Target, a DUF1203 domain-containing protein from Opitutae: MSTPVASPIRFAIAPISPEFVQRVRATLRDDFGRTVRVSVAEGGEPLRDQLRRAAPGERIILGGYQAVALPSEFAAIGPVFVSADGADAPPPIRDALPAGYFNRTFALRGYDALDRIAHSTLVEPERAPDEFAAMLARPGVAYLHAHFAGHGCFAARIDRSESDQAARSG

Starting design, an 86-residue minibinder: SEEEENEELKKKIYRDLEQFKEALKKEDDDSPEVKMMIQFIDMHADDISKMKDRREIKEHAKELVRHLMAENNTDELEELLDILNQ

Structure prediction before any mutation:
């Protein structure tokens, strides 16, 4: 049974966990426990902490990020770029996509309150606001994750914007 | 010998990872997302190349393979994971 989407649910798109960003910048250690290093962007790398693509020459860090606690072997630590010098915790983006960040088909996952995947679909960027609202409206969905290009690379967390959860975590 | 067995395991791992990277490149060689994944795989392969302990090699490789399977599962990755679980 599907929920009608006549009443759009508002959403907020959050950058990656500020705790991860701060730890990686301060220690150069990621969620694998690996030593990572600052490198120079070629341009276009999606910066999960800034919700934008890197300019050429920008200082960036590639590291493994655990976006969800693992109830299964397939929800593993995956790669993310973050900026080395960007703002520590930029505010969530409400009811809109960050410009240029989602530039082609991406995966959308709806999670329940126990961090289990309840729904999964592919989304075109021009349809994304409607798709976010629709999936957030489904029974049992607590929050969403977007993944780039269908390859499972974490892109962002999406919450209902009227929820305190929209402001808390990445 | 254990050293020879570990090198054969590493060769299998590298071969399968190269196949996966080649498949990614066929989708879009210029995308930052594909380049990121290739760099990530190369970082893990480099770590594995320095390891001497068979358990450590297997556990590190399994972490990577599980991520790749979640992204794009193949019969080859399933076979590799089975080998790594032995």

The site centers on the target's strands, where Leu62, Gly64, Gly78, Pro79 and Phe81 offer a largely nonpolar surface. Around it lie target Phe32, Arg34, Arg53 and a loop carrying His151. The binder lays its second helix across this surface, with its first and third helices adding contacts.

All structures and binding effects here come from computation, and none has been measured in a laboratory. Each mutant is compared with the parent, the best design up to that point. Substituted residues are always the binder's, and the partners they touch are the target's.

## Position 39

What happens with phenylalanine in place of Gln39, a second-helix residue resting on target Leu62?

Prediction: The mutant ranks worse. The ring adds Gly63 and Pro79 as partners, but the binder shifts, losing the Glu27 hydrogen bond to target His151 and some packing by Glu33 and Met37. Accommodating the ring seems to cost more than it returns.

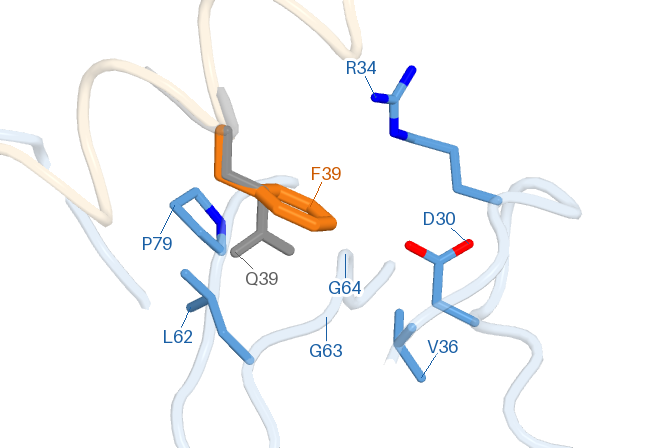
Phenylalanine (orange) in place of Gln39 (gray) near target Leu62, Gly63 and Pro79 (blue), with the old binder laid onto the new pose. These views use one predicted model apiece and draw its polar contacts as dashes; the text goes by what most predictions agree on, which may be fewer bonds.

## Position 44

Further along that helix, His44 leans on target Phe32. How does glutamate do in its place?

Prediction: Predicted affinity decreases. Glu44 leaves Phe32 for a salt bridge with Arg34. Binder Asp47 already pairs with that arginine, so another acid may add little while crowding like charges together.

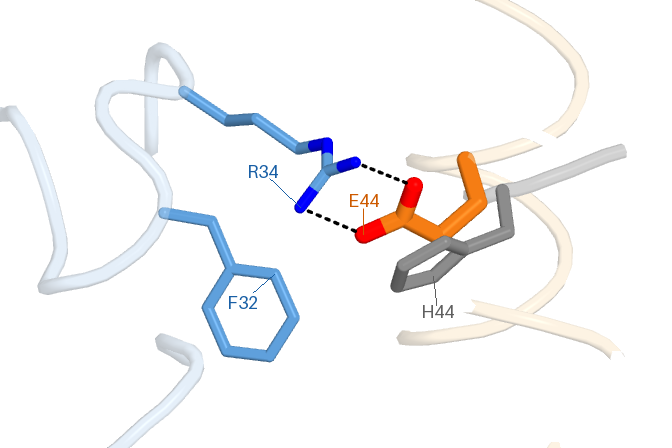
Glutamate in place of His44, with target Phe32 and Arg34.

## Position 36

Met36, in the second helix, packs against target Leu62, Pro79, Val80, Phe81 and Cys153. What about glutamate in its place?

Prediction: The substitution is computed to be favorable, and this mutant becomes the parent. Glu36 keeps Leu62, Pro79 and Phe81 and forms a salt bridge with Arg48. Its carbon stem probably preserves enough packing while its tip reaches the charge beside the nonpolar patch.

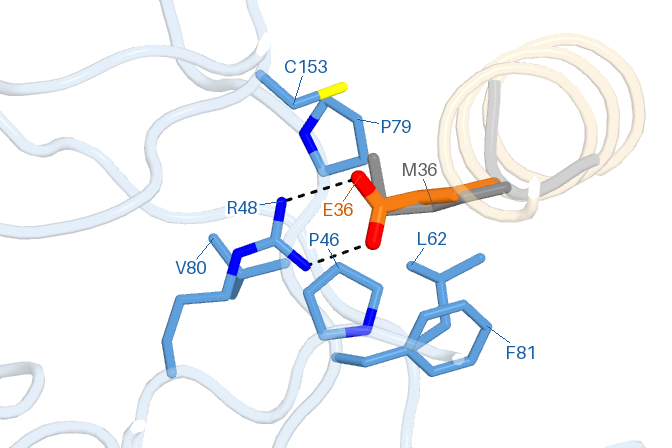
Glutamate in place of Met36, among target Arg48, Leu62, Pro79 and Phe81.

## Positions 32 and 47

What follows from histidine in place of Pro32 and glutamine in place of Asp47? From opposite ends of the second helix, the old residues touch target Gly44 and Arg34, respectively.

Prediction: A large predicted loss. His32 hydrogen-bonds to the Gly43 backbone, while Gln47 only grazes Phe32. The binder moves, pulling Glu36 off target Leu62 and Pro79, which may outweigh the new bond.

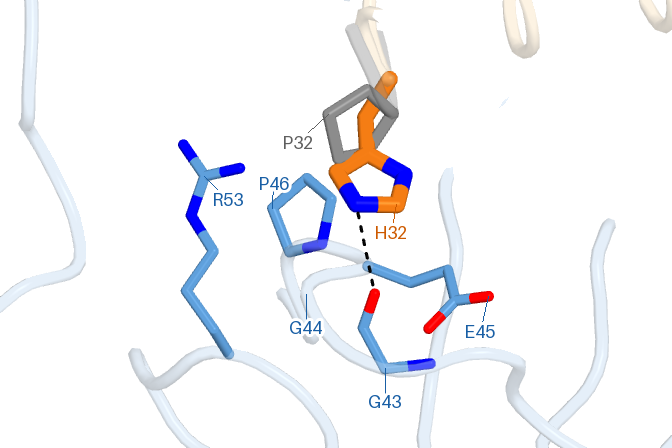
Histidine in place of Pro32, beside target Gly43, Gly44 and Glu45.

## Positions 27, 35 and 39

How does the binder take serine in place of Glu27, histidine in place of Lys35 and tyrosine in place of Gln39? Glu27, in the first helix, touches target His151, Lys35 pairs with Glu42, and Gln39 meets Leu62.

Prediction: Predicted affinity decreases sharply. Ser27 and His35 find no stable partners, and Tyr39 stays on Leu62. The pose shifts, as it did with Phe39, suggesting that a ring fits poorly here, though the lost salt bridge could also matter.

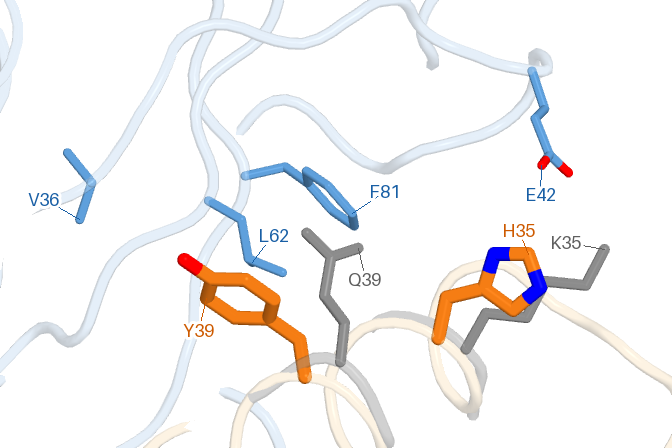
Tyrosine in place of Gln39 and histidine in place of Lys35, with target Glu42 and Leu62.

## Positions 24, 33 and 44

What about threonine in place of Leu24, histidine in place of Glu33 and tryptophan in place of His44? Leu24 touches target His151, Glu33 pairs with Arg53 and packs against Phe148, and His44 contacts Phe32 and Arg34.

Prediction: This mutant ranks far worse, and its position on the target is uncertain. Removing the Glu33 salt bridge is one plausible cause.

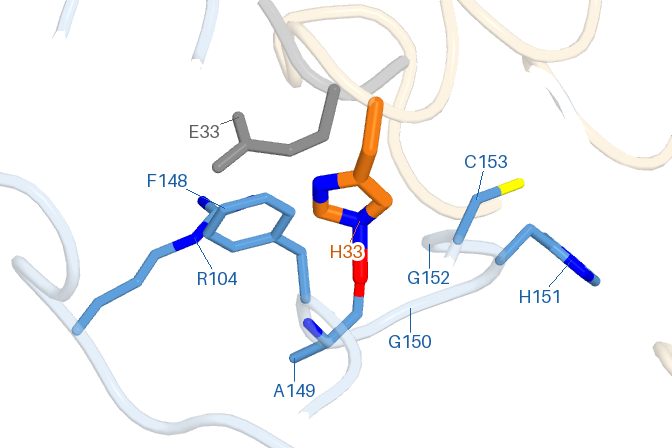
Histidine in place of Glu33, near target Phe148 and His151.

## Positions 27, 40 and 44

Phe40, midway along the second helix, covers target Phe32, Gly64, Gly78 and Pro79. What if valine goes in its place, with valine in place of Glu27 (by His151) and tyrosine in place of His44 (by Phe32 and Arg34)?

Prediction: The combination is computed to be strongly unfavorable, with no reliable binding mode. Glycines leave room for a broad ring to lie close to the target's backbone, and valine may be too small to fill it.

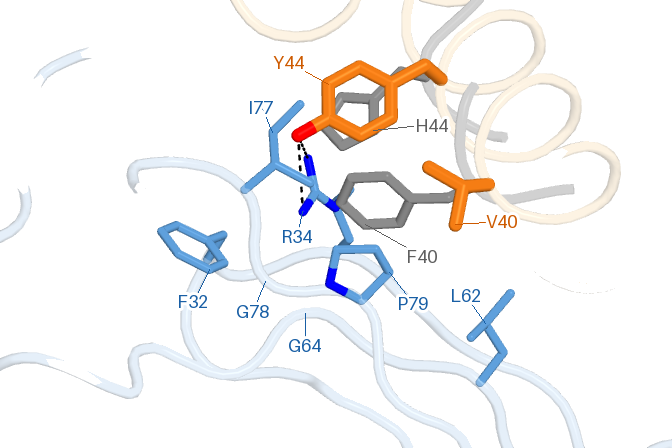
Valine in place of Phe40 and tyrosine in place of His44, around target Phe32, Arg34, Gly78 and Pro79.

## Positions 40 and 67

How do tyrosine in place of Phe40 and phenylalanine in place of His67 fare? Both old rings lie on target Gly78 and Pro79, and His67, from the third helix, also hydrogen-bonds to the Ile77 backbone.

Prediction: Predicted affinity increases, and both substitutions are kept. Tyr40 leaves Phe32 but now supplies the bond to Ile77, while Phe67 packs on Ile77, Gly78 and Pro79. The pair may work by retaining that bond while covering the strand with a less polar ring.

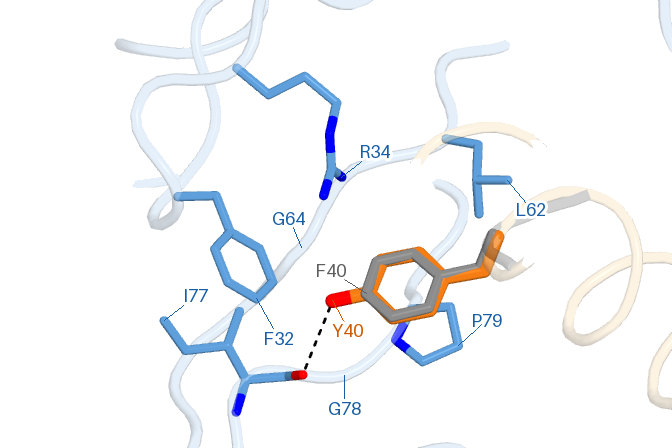
Tyrosine in place of Phe40, with target Gly64, Ile77, Gly78 and Pro79.

## Positions 36 and 63

What comes of aspartate in place of Glu36, the partner of target Arg48, and glutamine in place of Glu63, which meets Phe32 from the third helix?

Prediction: The predicted loss is large, and the pose becomes doubtful. Aspartate keeps the charge but is a carbon shorter, so it may be unable to both pack and reach Arg48. Gln63 could share the blame.

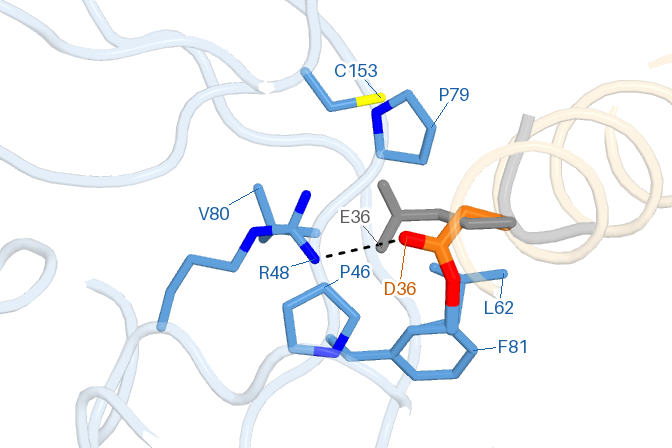
Aspartate in place of Glu36, near target Arg48, Leu62 and Phe81.

## Positions 40, 67 and 71

What about asparagine in place of Tyr40, histidine in place of Phe67 and leucine in place of Glu71? The old rings cover target Gly78 and Pro79, while third-helix Glu71 pairs with Arg109 and hydrogen-bonds to His147.

Prediction: The mutant ranks much worse and cannot be placed with confidence. Smaller, more polar residues probably cover the strand poorly, and leucine cannot hydrogen-bond to Arg109 with its side chain.

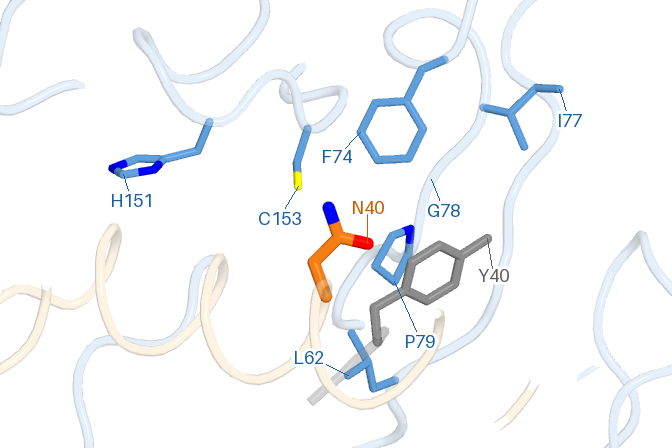
Asparagine in place of Tyr40, by target Ile77, Gly78 and Pro79.

## Positions 37 and 40

How does phenylalanine do in place of both Met37 and Tyr40? Met37 touches target His151, and Tyr40 bonds to the Ile77 backbone.

Prediction: The pair is computed to be unfavorable. Phe37 packs on Pro79 instead of His151. Phe40 keeps the ring's packing but lacks the hydroxyl, so the missing hydrogen bond may contribute, as may the bulk at 37.

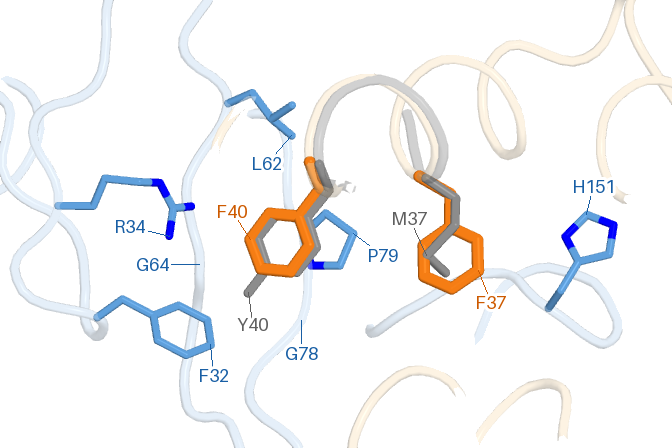
Phenylalanine in place of Tyr40 and Met37, with target Gly78, Pro79 and His151.

## Positions 33 and 67

What happens with lysine in place of Glu33, which pairs with target Arg53, and asparagine in place of Phe67, which covers Ile77, Gly78 and Pro79?

Prediction: Predicted affinity decreases steeply, and no dependable pose emerges. Lysine would bring a positive charge toward an arginine, and asparagine offers little nonpolar surface. Either could be responsible.

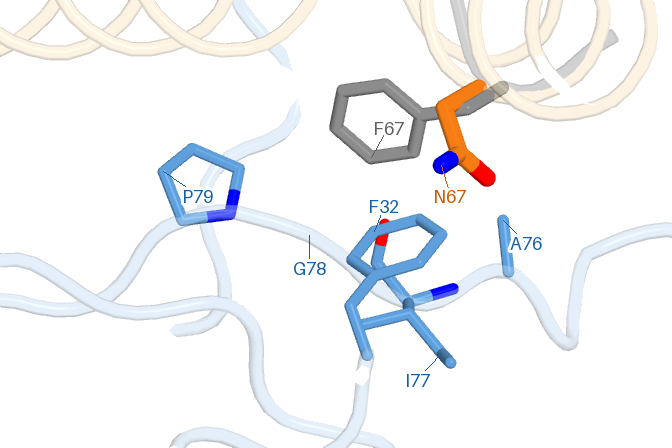
Asparagine in place of Phe67 near target Ile77, Gly78 and Pro79, with the mutant laid onto the parent's pose.

## Positions 36 and 63 again

What about leucine in place of Glu36, between target Arg48 and the Leu62 patch, with glycine in place of Glu63, beside Phe32?

Prediction: A large predicted loss, with the docking left uncertain. Leucine gives up the salt bridge and, being branched, may fit less easily than the original methionine. Glycine offers Phe32 no side chain and tends to loosen helices.

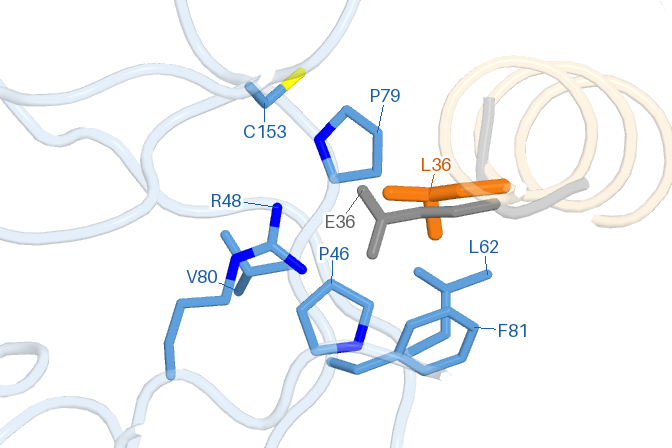
Leucine in place of Glu36, among target Arg48, Leu62 and Pro79.

## Positions 37 and 63

How does the design respond to leucine in place of Met37, next to target His151, and valine in place of Glu63, next to Phe32?

Prediction: It ranks better and becomes the parent. Leu37 only brushes Pro79, His151 and Cys153, while Val63 keeps the Phe32 contact. A nonpolar side chain plausibly suits that ring better than an acid, though neither substitution is tested alone.

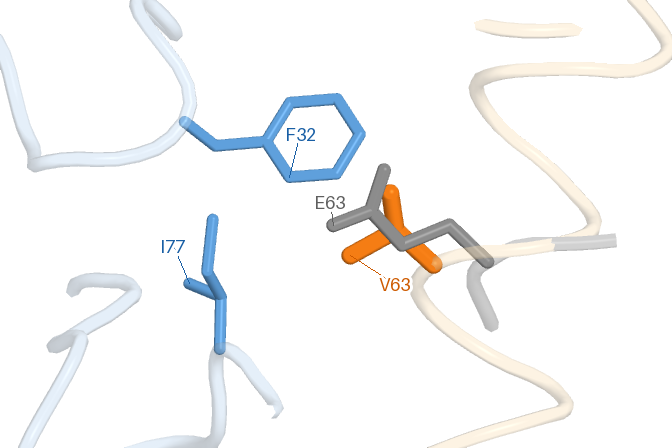
Valine in place of Glu63, with target Phe32 and Ile77.

## Positions 44, 47 and 71

What follows from valine in place of His44 and asparagine in place of both Asp47 and Glu71? His44 contacts target Phe32 and Arg34, Asp47 forms a salt bridge with Arg34, and Glu71 forms one with Arg109.

Prediction: A predicted gain, so all three carry forward. Val44 and Asn47 pack against Arg34, and Asn47 hydrogen-bonds to the Thr35 backbone. Asn71 bonds to Arg109 and the Ala75 backbone. Binder Tyr40 and His60 also gain hydrogen bonds to Arg34, while Gln39 and Met43 leave Leu62. This new network apparently more than repays the lost salt bridges.

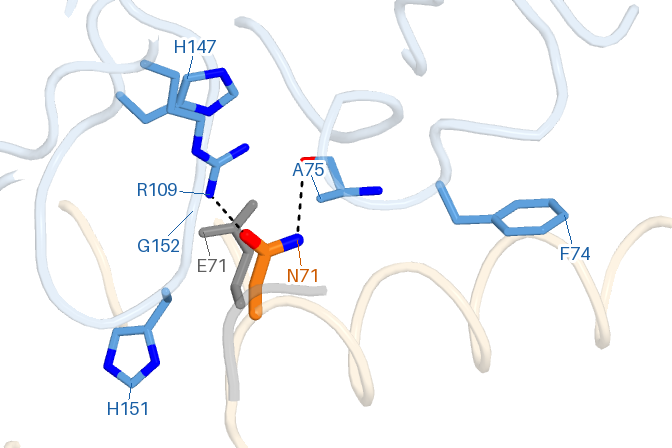
Asparagine in place of Glu71, with target Ala75, Arg109 and Gly152.

## Position 70

Ala70, in the third helix, touches target Ala75. What does glutamate do in its place?

Prediction: Predicted affinity is essentially unchanged, and the parent stays. Glu70 still packs on Ala75, and its charge appears to find no partner.

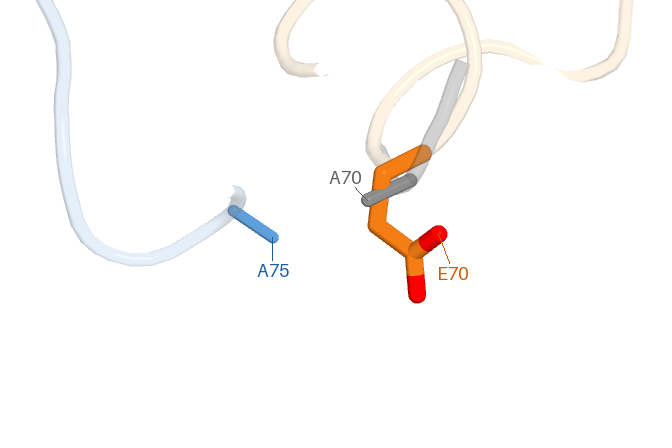
Glutamate in place of Ala70, beside target Ala75.

## Positions 36 and 40

What about arginine in place of Glu36 and histidine in place of Tyr40? Glu36 pairs with target Arg48, while Tyr40 covers Gly64, Gly78 and Pro79 and bonds to Arg34.

Prediction: The mutant ranks far worse, without a trustworthy pose. Arg36 would likely repel Arg48, and histidine may cover the strands less well.

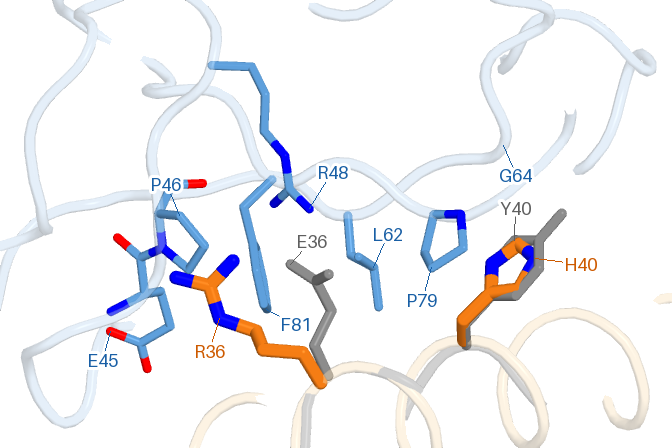
Arginine in place of Glu36 and histidine in place of Tyr40 near target Arg48, Gly64 and Pro79, with the mutant laid onto the parent's pose.

## The resulting design

The best design carries Glu36, Leu37, Tyr40, Val44, Asn47, Val63, Phe67 and Asn71. It ranks far better than the start, and its modelled interface is confident.

Its sequence: SEEEENEELKKKIYRDLEQFKEALKKEDDDSPEVKELIQYIDMVADNISKMKDRREIKEHAKVLVRFLMANNNTDELEELLDILNQ

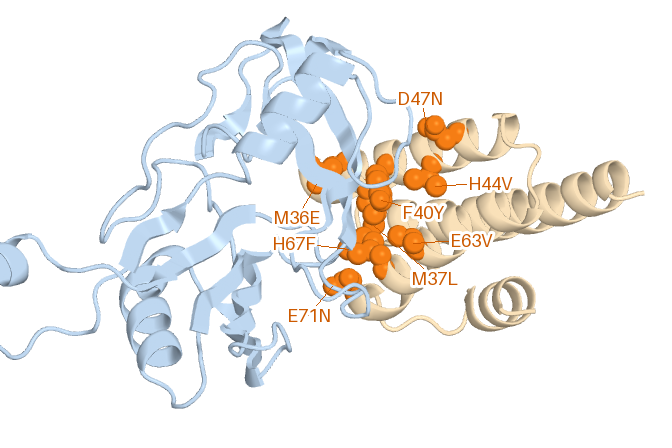
The whole final complex, with the target pale blue, the binder pale orange and side chains that differ from the start as orange spheres.

## What this target wants

The predictions favor aromatic rings at binder positions 40 and 67, over target Gly78 and Pro79, with tyrosine at 40 adding a hydrogen bond. They favor glutamate at 36, long enough to pack and reach target Arg48. Glu33 and Lys35 retain their pairings with target Arg53 and Glu42.

Around this core, the favored residues are aliphatic at 37, 44 and 63, and asparagines that bond to the target's backbone at 47 and 71, though these are only supported in combination.

The predictions argue against rings at 39 and glutamate at 44. Less directly, they discourage small or more polar replacements for the rings at 40 and 67, and positive charges at 33 or 36, where the target presents arginines.